The target is a DUF2007 domain-containing protein from Robiginitomaculaceae.

Target sequence: MKNILTTNNPATLNFAEAILTEAKIEYFVLDQNMSVLEPGIMIPRRLMVVDEDESAARRQLSLAGMERDLMAV

Starting minibinder: PPPSPAERADERALLERTLRLHRINLAAVVAKYYQMYLKYRRRAAAAGGGDPEAEEAVRIIARALKDIIEDNAQIGRNIIEKIKQQ

Co-folded model of the target and the binder:
Amino acid sequence: MKNILTTNNPATLNFAEAILTEAKIEYFVLDQNMSVLEPGIMIPRRLMVVDEDESAARRQLSLAGMERDLMAV
Amino acid sequence: PPPSPAERADERALLERTLRLHRINLAAVVAKYYQMYLKYRRRAAAAGGGDPEAEEAVRIIARALKDIIEDNAQIGRNIIEKIKQQ
């Protein structure tokens, strides 16, 4: 598993998920150990893919304008 | 080799769809957080200073809305720049 994006911005995460879904790349969102609190809405999440899909996933997210949001390799 | 005219048209169409998806996704998330903001703002107003948790929630959600909009505006501009390059 590779962490390709970590964000506390729910719009950024949801957009990345939509892009990977359209590209048919399986992904997993690692929930933090923190309790979901009203108003704890800015919870950091990790977008994970299998190792074999890392290059393809990073390419798709870069094409969608999220190059600067990607984890460094 | 450089992309053909048909390949450029396909890539432009994909980027335009991506921009529409981005705008729809951002609007949905902002709407959700704005409804939460209004909920806590009304609760804080009803309490007249007696509900510091509601007042804190208003500040947290307002800050989150600003960050959500600003960070995702840059993503939208990045997509628009890629469209202009087609």

All structures and binding changes here come from computational predictions for each variant, and none is measured.

## Mutant 1: Asp67→Gln

Asp67, on the binder's second helix, only grazes target Asn9. Were the starting binder to take on Asp67→Gln, the predicted result would be an improvement in binding.

Gln67 hydrogen bonds to target Asn8, makes a backbone hydrogen bond with Asn9 and rests against Met42. The longer, neutral amide probably reaches this loop more easily. This mutant becomes the template, meaning the best design so far, on which further mutations are made.

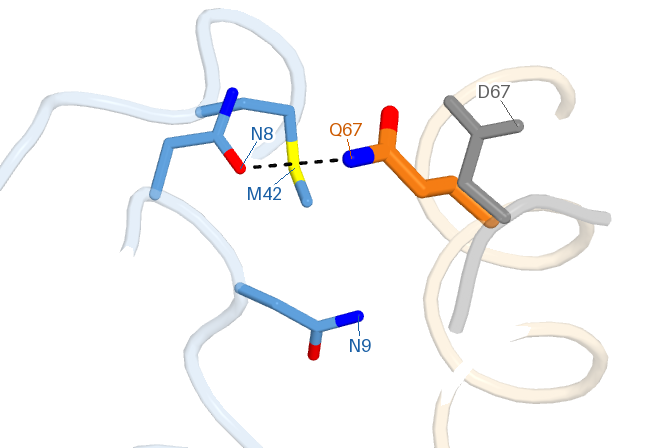
Asp67→Gln, with the old side chain in gray, the new one in orange, and target Asn8, Asn9 and Met42 in blue. In every panel, a dashed line is a polar contact in that particular model; the text counts only contacts that most of the models share.

## Mutant 2: Ile75→Met

Binder Ile75, on helix 2, sits against target Phe15 and Met66. The modelled grip of the Ile75→Met variant on the target loosens sharply.

No reliable complex emerges, so there are no new contacts to inspect. Methionine is also hydrophobic, which suggests that isoleucine's compact, branched shape matters here. The template keeps Ile75.

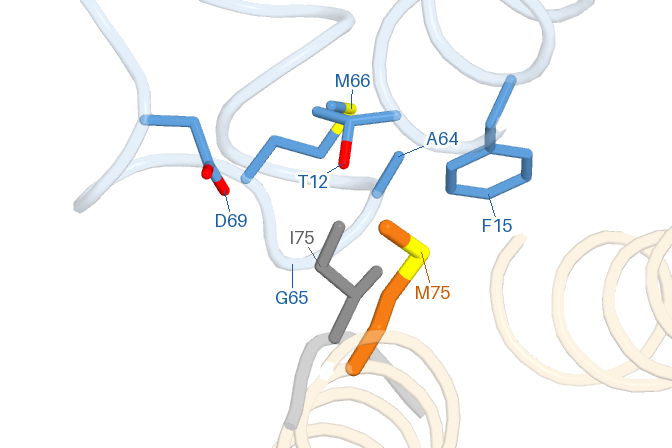
Ile75→Met overlaid on the template's pose, near target Thr12, Phe15 and Met66.

## Mutant 3: Arg17→Trp

On helix 1, binder Arg17 forms a salt bridge with target Glu22. All told, the Arg17→Trp variant is predicted to bind the target far more weakly.

Its placement on the target is uncertain. A bulky, neutral indole cannot replace the charge pairing with a carboxylate, which is a plausible cause. Arg17 stays.

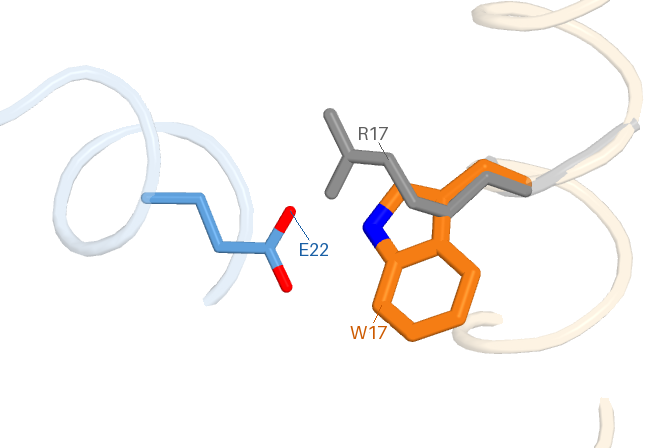
Arg17→Trp superimposed on the template's pose, beside target Glu22.

## Mutant 4: Lys82→Leu

Binder Lys82, near the end of helix 2, leans on target Leu63 and forms a salt bridge with target Glu67. For the Lys82→Leu variant, computed affinity relative to the template falls steeply.

The prediction settles on no dependable binding mode. Leucine could mimic the greasy stem of lysine but lacks its charged tip, so the salt bridge may be the important loss. Lys82 is retained.

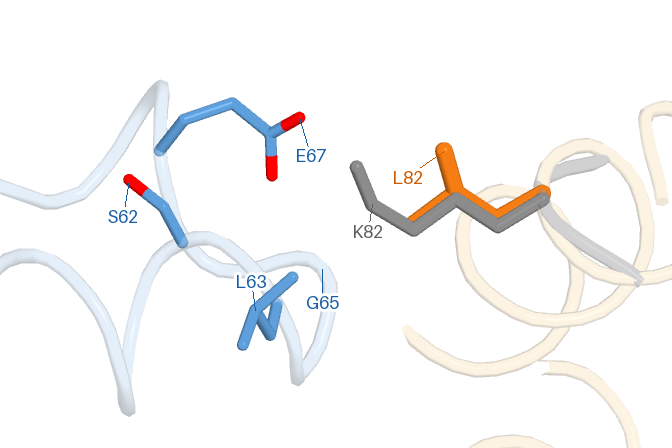
Lys82→Leu placed on the template's pose, with target Leu63 and Glu67.

## Mutant 5: Arg17→Met + His22→Leu

In the template's first helix, Arg17 pairs with target Glu22 and His22 lies against target Phe15. If you make Arg17→Met + His22→Leu, predicted binding goes down a long way.

Leu22 still meets Phe15, but Met17 finds no lasting partner. Binder Tyr33 gains contact with target Ile41, while Gln67 and Asn72 lose their hydrogen bonds to target Asn9, and Ile79 comes off Phe15. The missing salt bridge would fit mutant 3, though the leucine may share the blame. Neither mutation is kept.

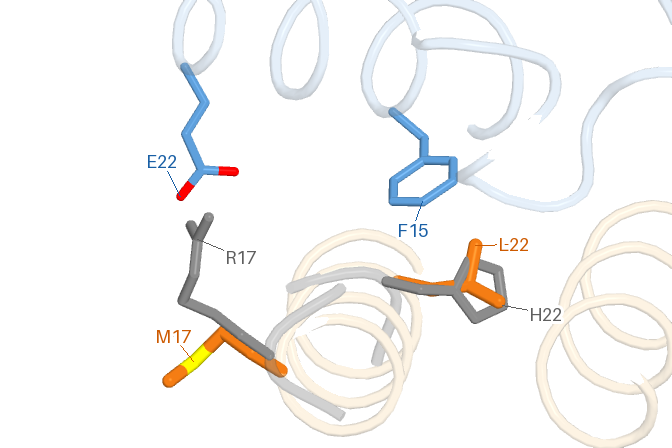
Arg17→Met + His22→Leu, with target Phe15 and Glu22.

## Mutant 6: Val29→Leu + Gln74→Ala

Binder Val29, on helix 1, nestles against target Pro10, Ala11 and Asn14, whereas Gln74 on helix 2 has no consistent target contact. Val29→Leu + Gln74→Ala is expected to strongly disfavor complex formation.

There is no trustworthy structure to read. Leucine may crowd a spot sized for valine, but its effect cannot be separated from that of the alanine. The template is unchanged.

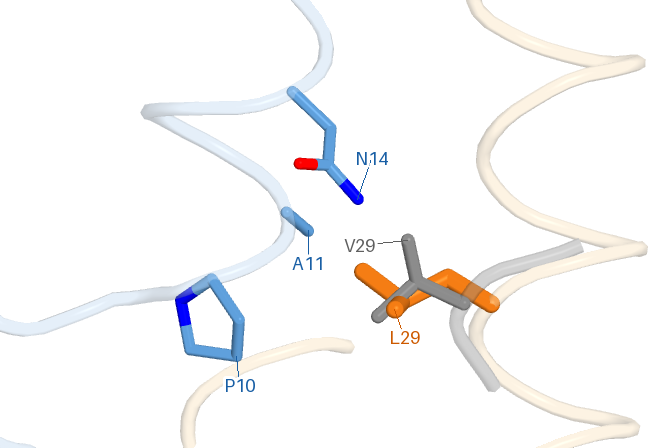
Val29→Leu overlaid on the template's pose, by target Pro10, Ala11 and Asn14.

## Mutant 7: Ile68→Phe

Binder Ile68, midway along helix 2, rests on target Pro10. Were the binder to take on Ile68→Phe, the predicted result would be a large loss of binding.

The variant cannot be placed with confidence. Aromatic rings often stack well on proline, but there may be too little room for one at the start of this target helix. Ile68 stays.

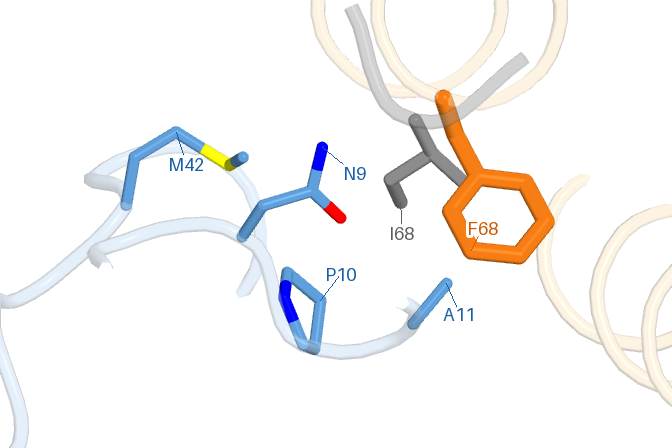
Ile68→Phe set onto the template's pose, with target Asn9, Pro10, Ala11 and Met42.

## Mutant 8: Gln67→Glu

Binder Gln67 hydrogen bonds with target Asn8 and Asn9 and touches Met42. The modelled grip of the Gln67→Glu variant loosens greatly.

The new glutamate merely brushes Asn9 and Met42, and the hydrogen bonds are gone. It matches glutamine in length, so reach alone cannot explain mutant 1. With both acids faring worse, the site seems to prefer an uncharged side chain that can donate a hydrogen bond. Gln67 is retained.

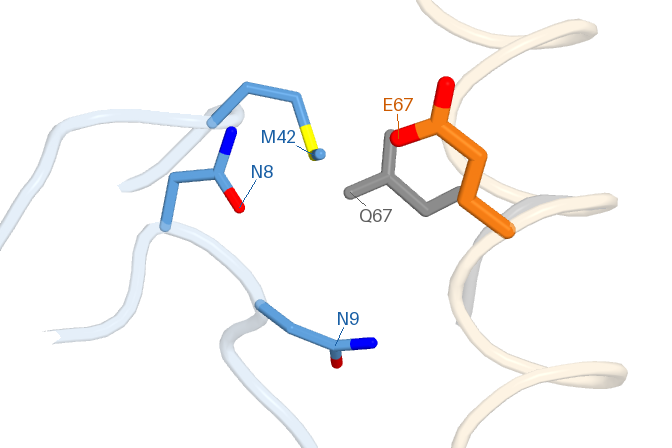
Gln67→Glu next to target Asn8, Asn9 and Met42.

## Mutant 9: Ile68→Gln + Lys82→Glu

Binder Ile68 covers target Pro10, and Lys82 engages target Leu63 and Glu67. All told, the Ile68→Gln + Lys82→Glu variant is computed to bind much more weakly.

No convincing complex is predicted. A polar amide replaces a hydrophobic contact, and an acid replaces the partner of target Glu67, inviting repulsion. Either could be responsible, and both are dropped.

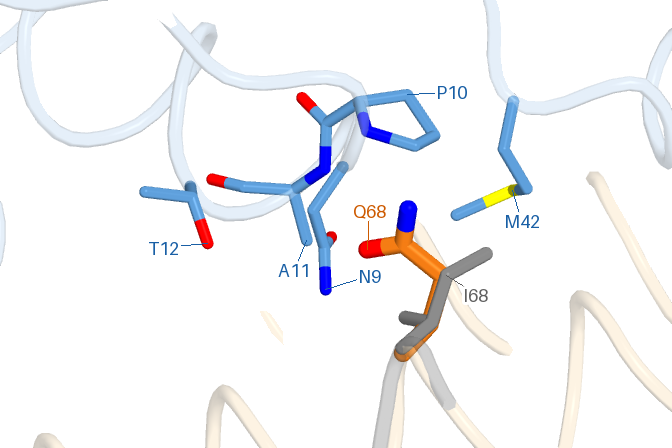
Ile68→Gln superimposed on the template's pose, near target Asn9, Pro10 and Ala11.

## Mutant 10: Asp10→Ala + Ile60→Thr

Binder Asp10, on helix 1, has no stable contact with the target, and Ile60 on helix 2 only skims target Ile41. For the Asp10→Ala + Ile60→Thr variant, predicted affinity relative to the template rises.

Thr60 now sits against Ile41, while Ala10 remains out of contact. The smaller threonine may let that target loop settle closer, and alanine may help by stabilizing the helix or removing negative charge. Neither is tested alone, so both enter the template with the credit unassigned.

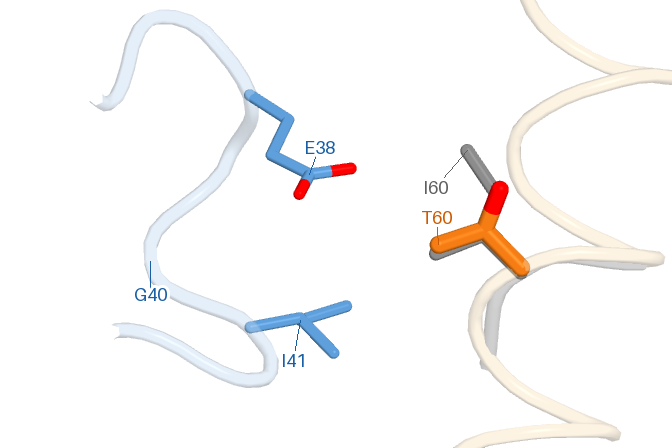
Ile60→Thr beside target Glu38, Gly40 and Ile41.

## Mutant 11: Leu21→Tyr + Tyr33→Trp

On helix 1, binder Leu21 contacts target Phe15 and Ala18, and Tyr33 contacts target Pro10 and Ile41. If you make Leu21→Tyr + Tyr33→Trp, modelled binding goes down sharply.

The binder shifts position, leaving Tyr21 without a steady partner and Trp33 against target Phe28, outside the original site. One or both larger rings probably fail to fit the earlier arrangement. The template takes neither.

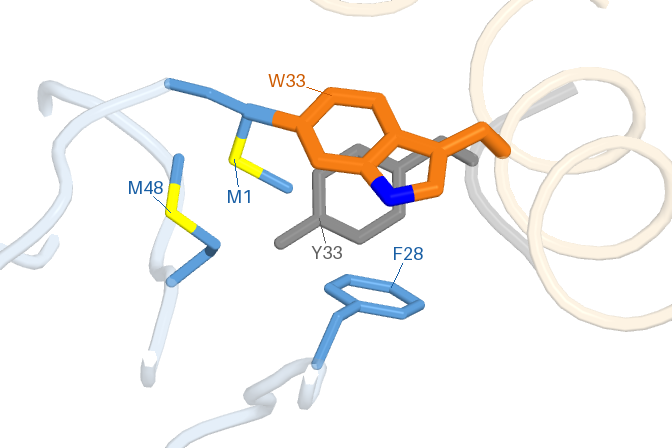
Tyr33→Trp with the old binder overlaid on the new pose, near target Met1, Phe28 and Met48.

## Mutant 12: Leu26→Phe + Ile61→Leu

Binder Leu26 on helix 1 has only glancing contact with target Ala11, as does Ile61 on helix 2 with target Ile41. By prediction, Leu26→Phe + Ile61→Leu heavily disfavors complex formation.

Phe26 makes no persistent contact, Leu61 settles against Ile41, and binder Gln67 loses its backbone hydrogen bond with target Asn9. These modest changes don't readily explain so large a drop. Both mutations are discarded.

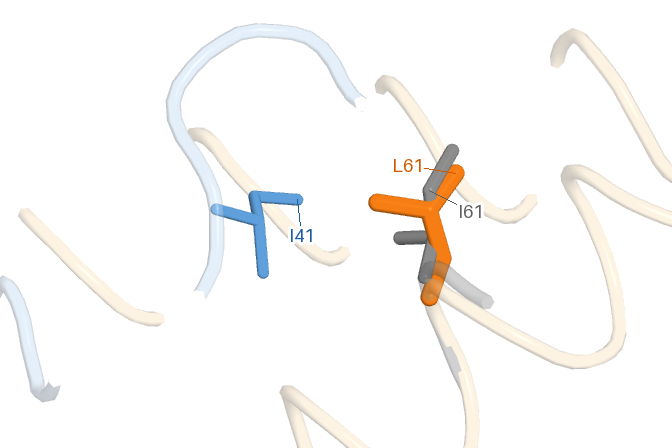
Ile61→Leu beside target Ile41.

## Mutant 13: Leu21→Thr

Binder Leu21 lies across Phe15 and Ala18 of a target helix. Were the binder to take on Leu21→Thr, the expected result would be a major loss of binding.

The bound arrangement is unresolved. Threonine is shorter, more polar and less suited to a helix, so it probably covers this hydrophobic patch poorly. Leu21 stays.

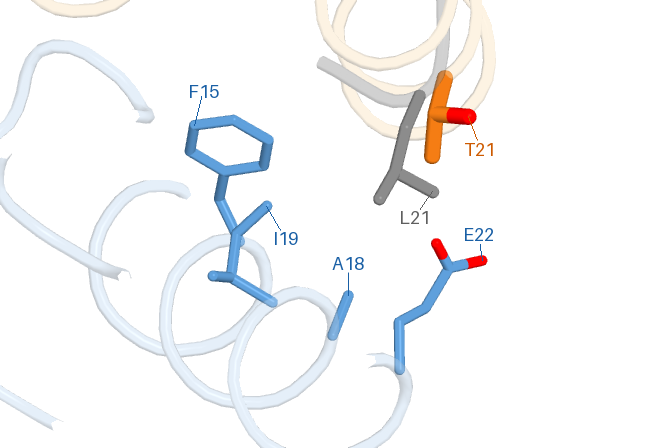
Leu21→Thr placed on the template's pose, with target Phe15, Ala18, Ile19 and Glu22.

## Mutant 14: Thr18→Tyr + Ile75→Thr

Binder Thr18, on helix 1, touches target Ala64, while Ile75 meets target Phe15 and Met66. The computed grip of the Thr18→Tyr + Ile75→Thr variant loosens drastically.

Tyr18 reaches target Ile19, Leu63 and Ala64 and hydrogen bonds to target Gln60, and binder Glu11 and Leu15 also pick up Leu63. However, Thr75 keeps Phe15 but loses Met66, binder Gln67 loses its backbone hydrogen bond with target Asn9, and Asn72 its bond to target Thr12. The gains at the edge apparently cannot pay for the losses in the middle, whichever mutation causes them. The template stands.

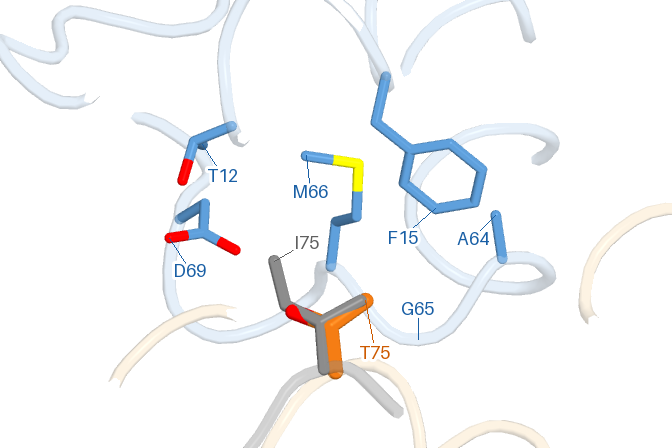
Ile75→Thr among target Thr12, Phe15, Ala64 and Met66.

## Mutant 15: Ile68→Val + Ile79→Val

Along helix 2, binder Ile68 rests on target Pro10, and Ile79 on target Phe15 and Ala64. All told, the Ile68→Val + Ile79→Val variant is predicted to bind far more weakly.

It yields no well-defined complex. Each mutation removes just one carbon, suggesting that at least one of these sites needs to be snugly filled. Both isoleucines remain.

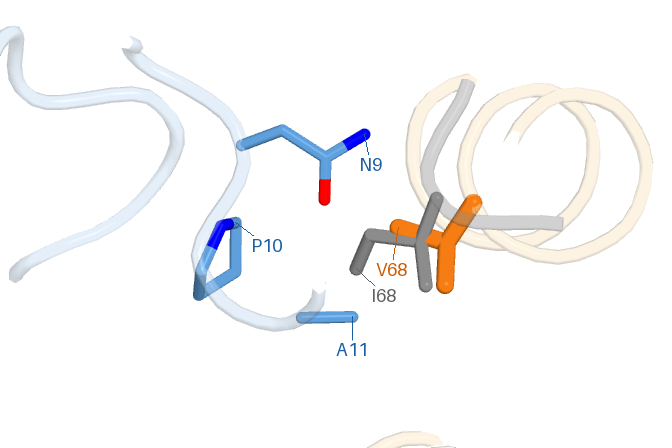
Ile68→Val overlaid on the template's pose, by target Asn9, Pro10 and Ala11.

## Mutant 16: Glu56→Arg

Binder Glu56, early in helix 2, has no regular partner on the target. For the Glu56→Arg variant, modelled affinity relative to the template rises.

Arg56 forms a salt bridge with Glu38 in a target loop. Reversing the charge likely turns an unfavorable neighbor into an attractive one and extends the interface. The mutation is kept.

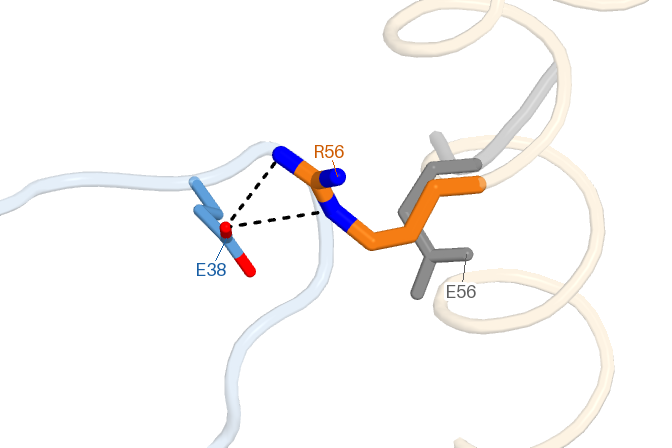
Glu56→Arg with target Glu38.

## The resulting design

The best design overall is mutant 16, which carries Asp10→Ala + Glu56→Arg + Ile60→Thr + Asp67→Gln and is predicted to bind far better than the start.

Final sequence: PPPSPAERAAERALLERTLRLHRINLAAVVAKYYQMYLKYRRRAAAAGGGDPEAERAVRTIARALKQIIEDNAQIGRNIIEKIKQQ

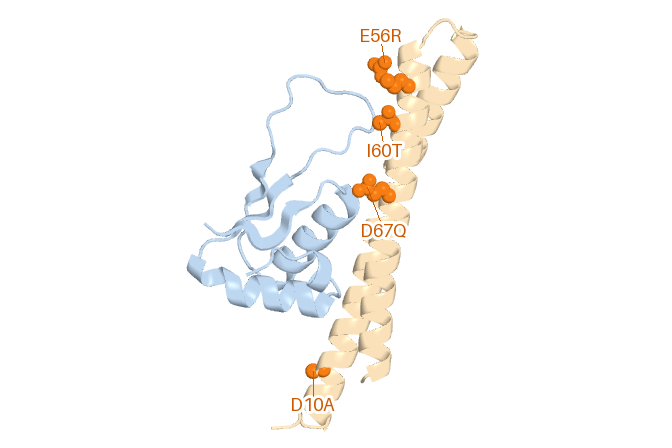
The whole final complex, with the target in pale blue, the binder in pale orange and the side chains that differ from the start as orange spheres.

The predictions favor a closely fitted hydrophobic center, with binder Leu21, Ile75 and Ile79 around target Phe15, Ile68 on target Pro10 and Val29 on target Ala11. Single mutations support the existing aliphatic side chains at binder positions 21, 68 and 75, while the evidence for 29 and 79 comes only from paired changes. Binder Asn25, Asp71, Asn72 and Asn78 add hydrogen bonds, though none is varied.

Around that center, the predictions favor positive side chains at binder positions 17, 56 and 82, facing target Glu22, Glu38 and Glu67 respectively. They also favor a neutral amide at binder position 67, by target Asn8 and Asn9, and Thr60 against target Ile41, at least in company with binder Ala10. They argue against acids at binder position 67, giving up the salt bridges, and making the central hydrophobic residues bulkier, smaller, more flexible or more polar.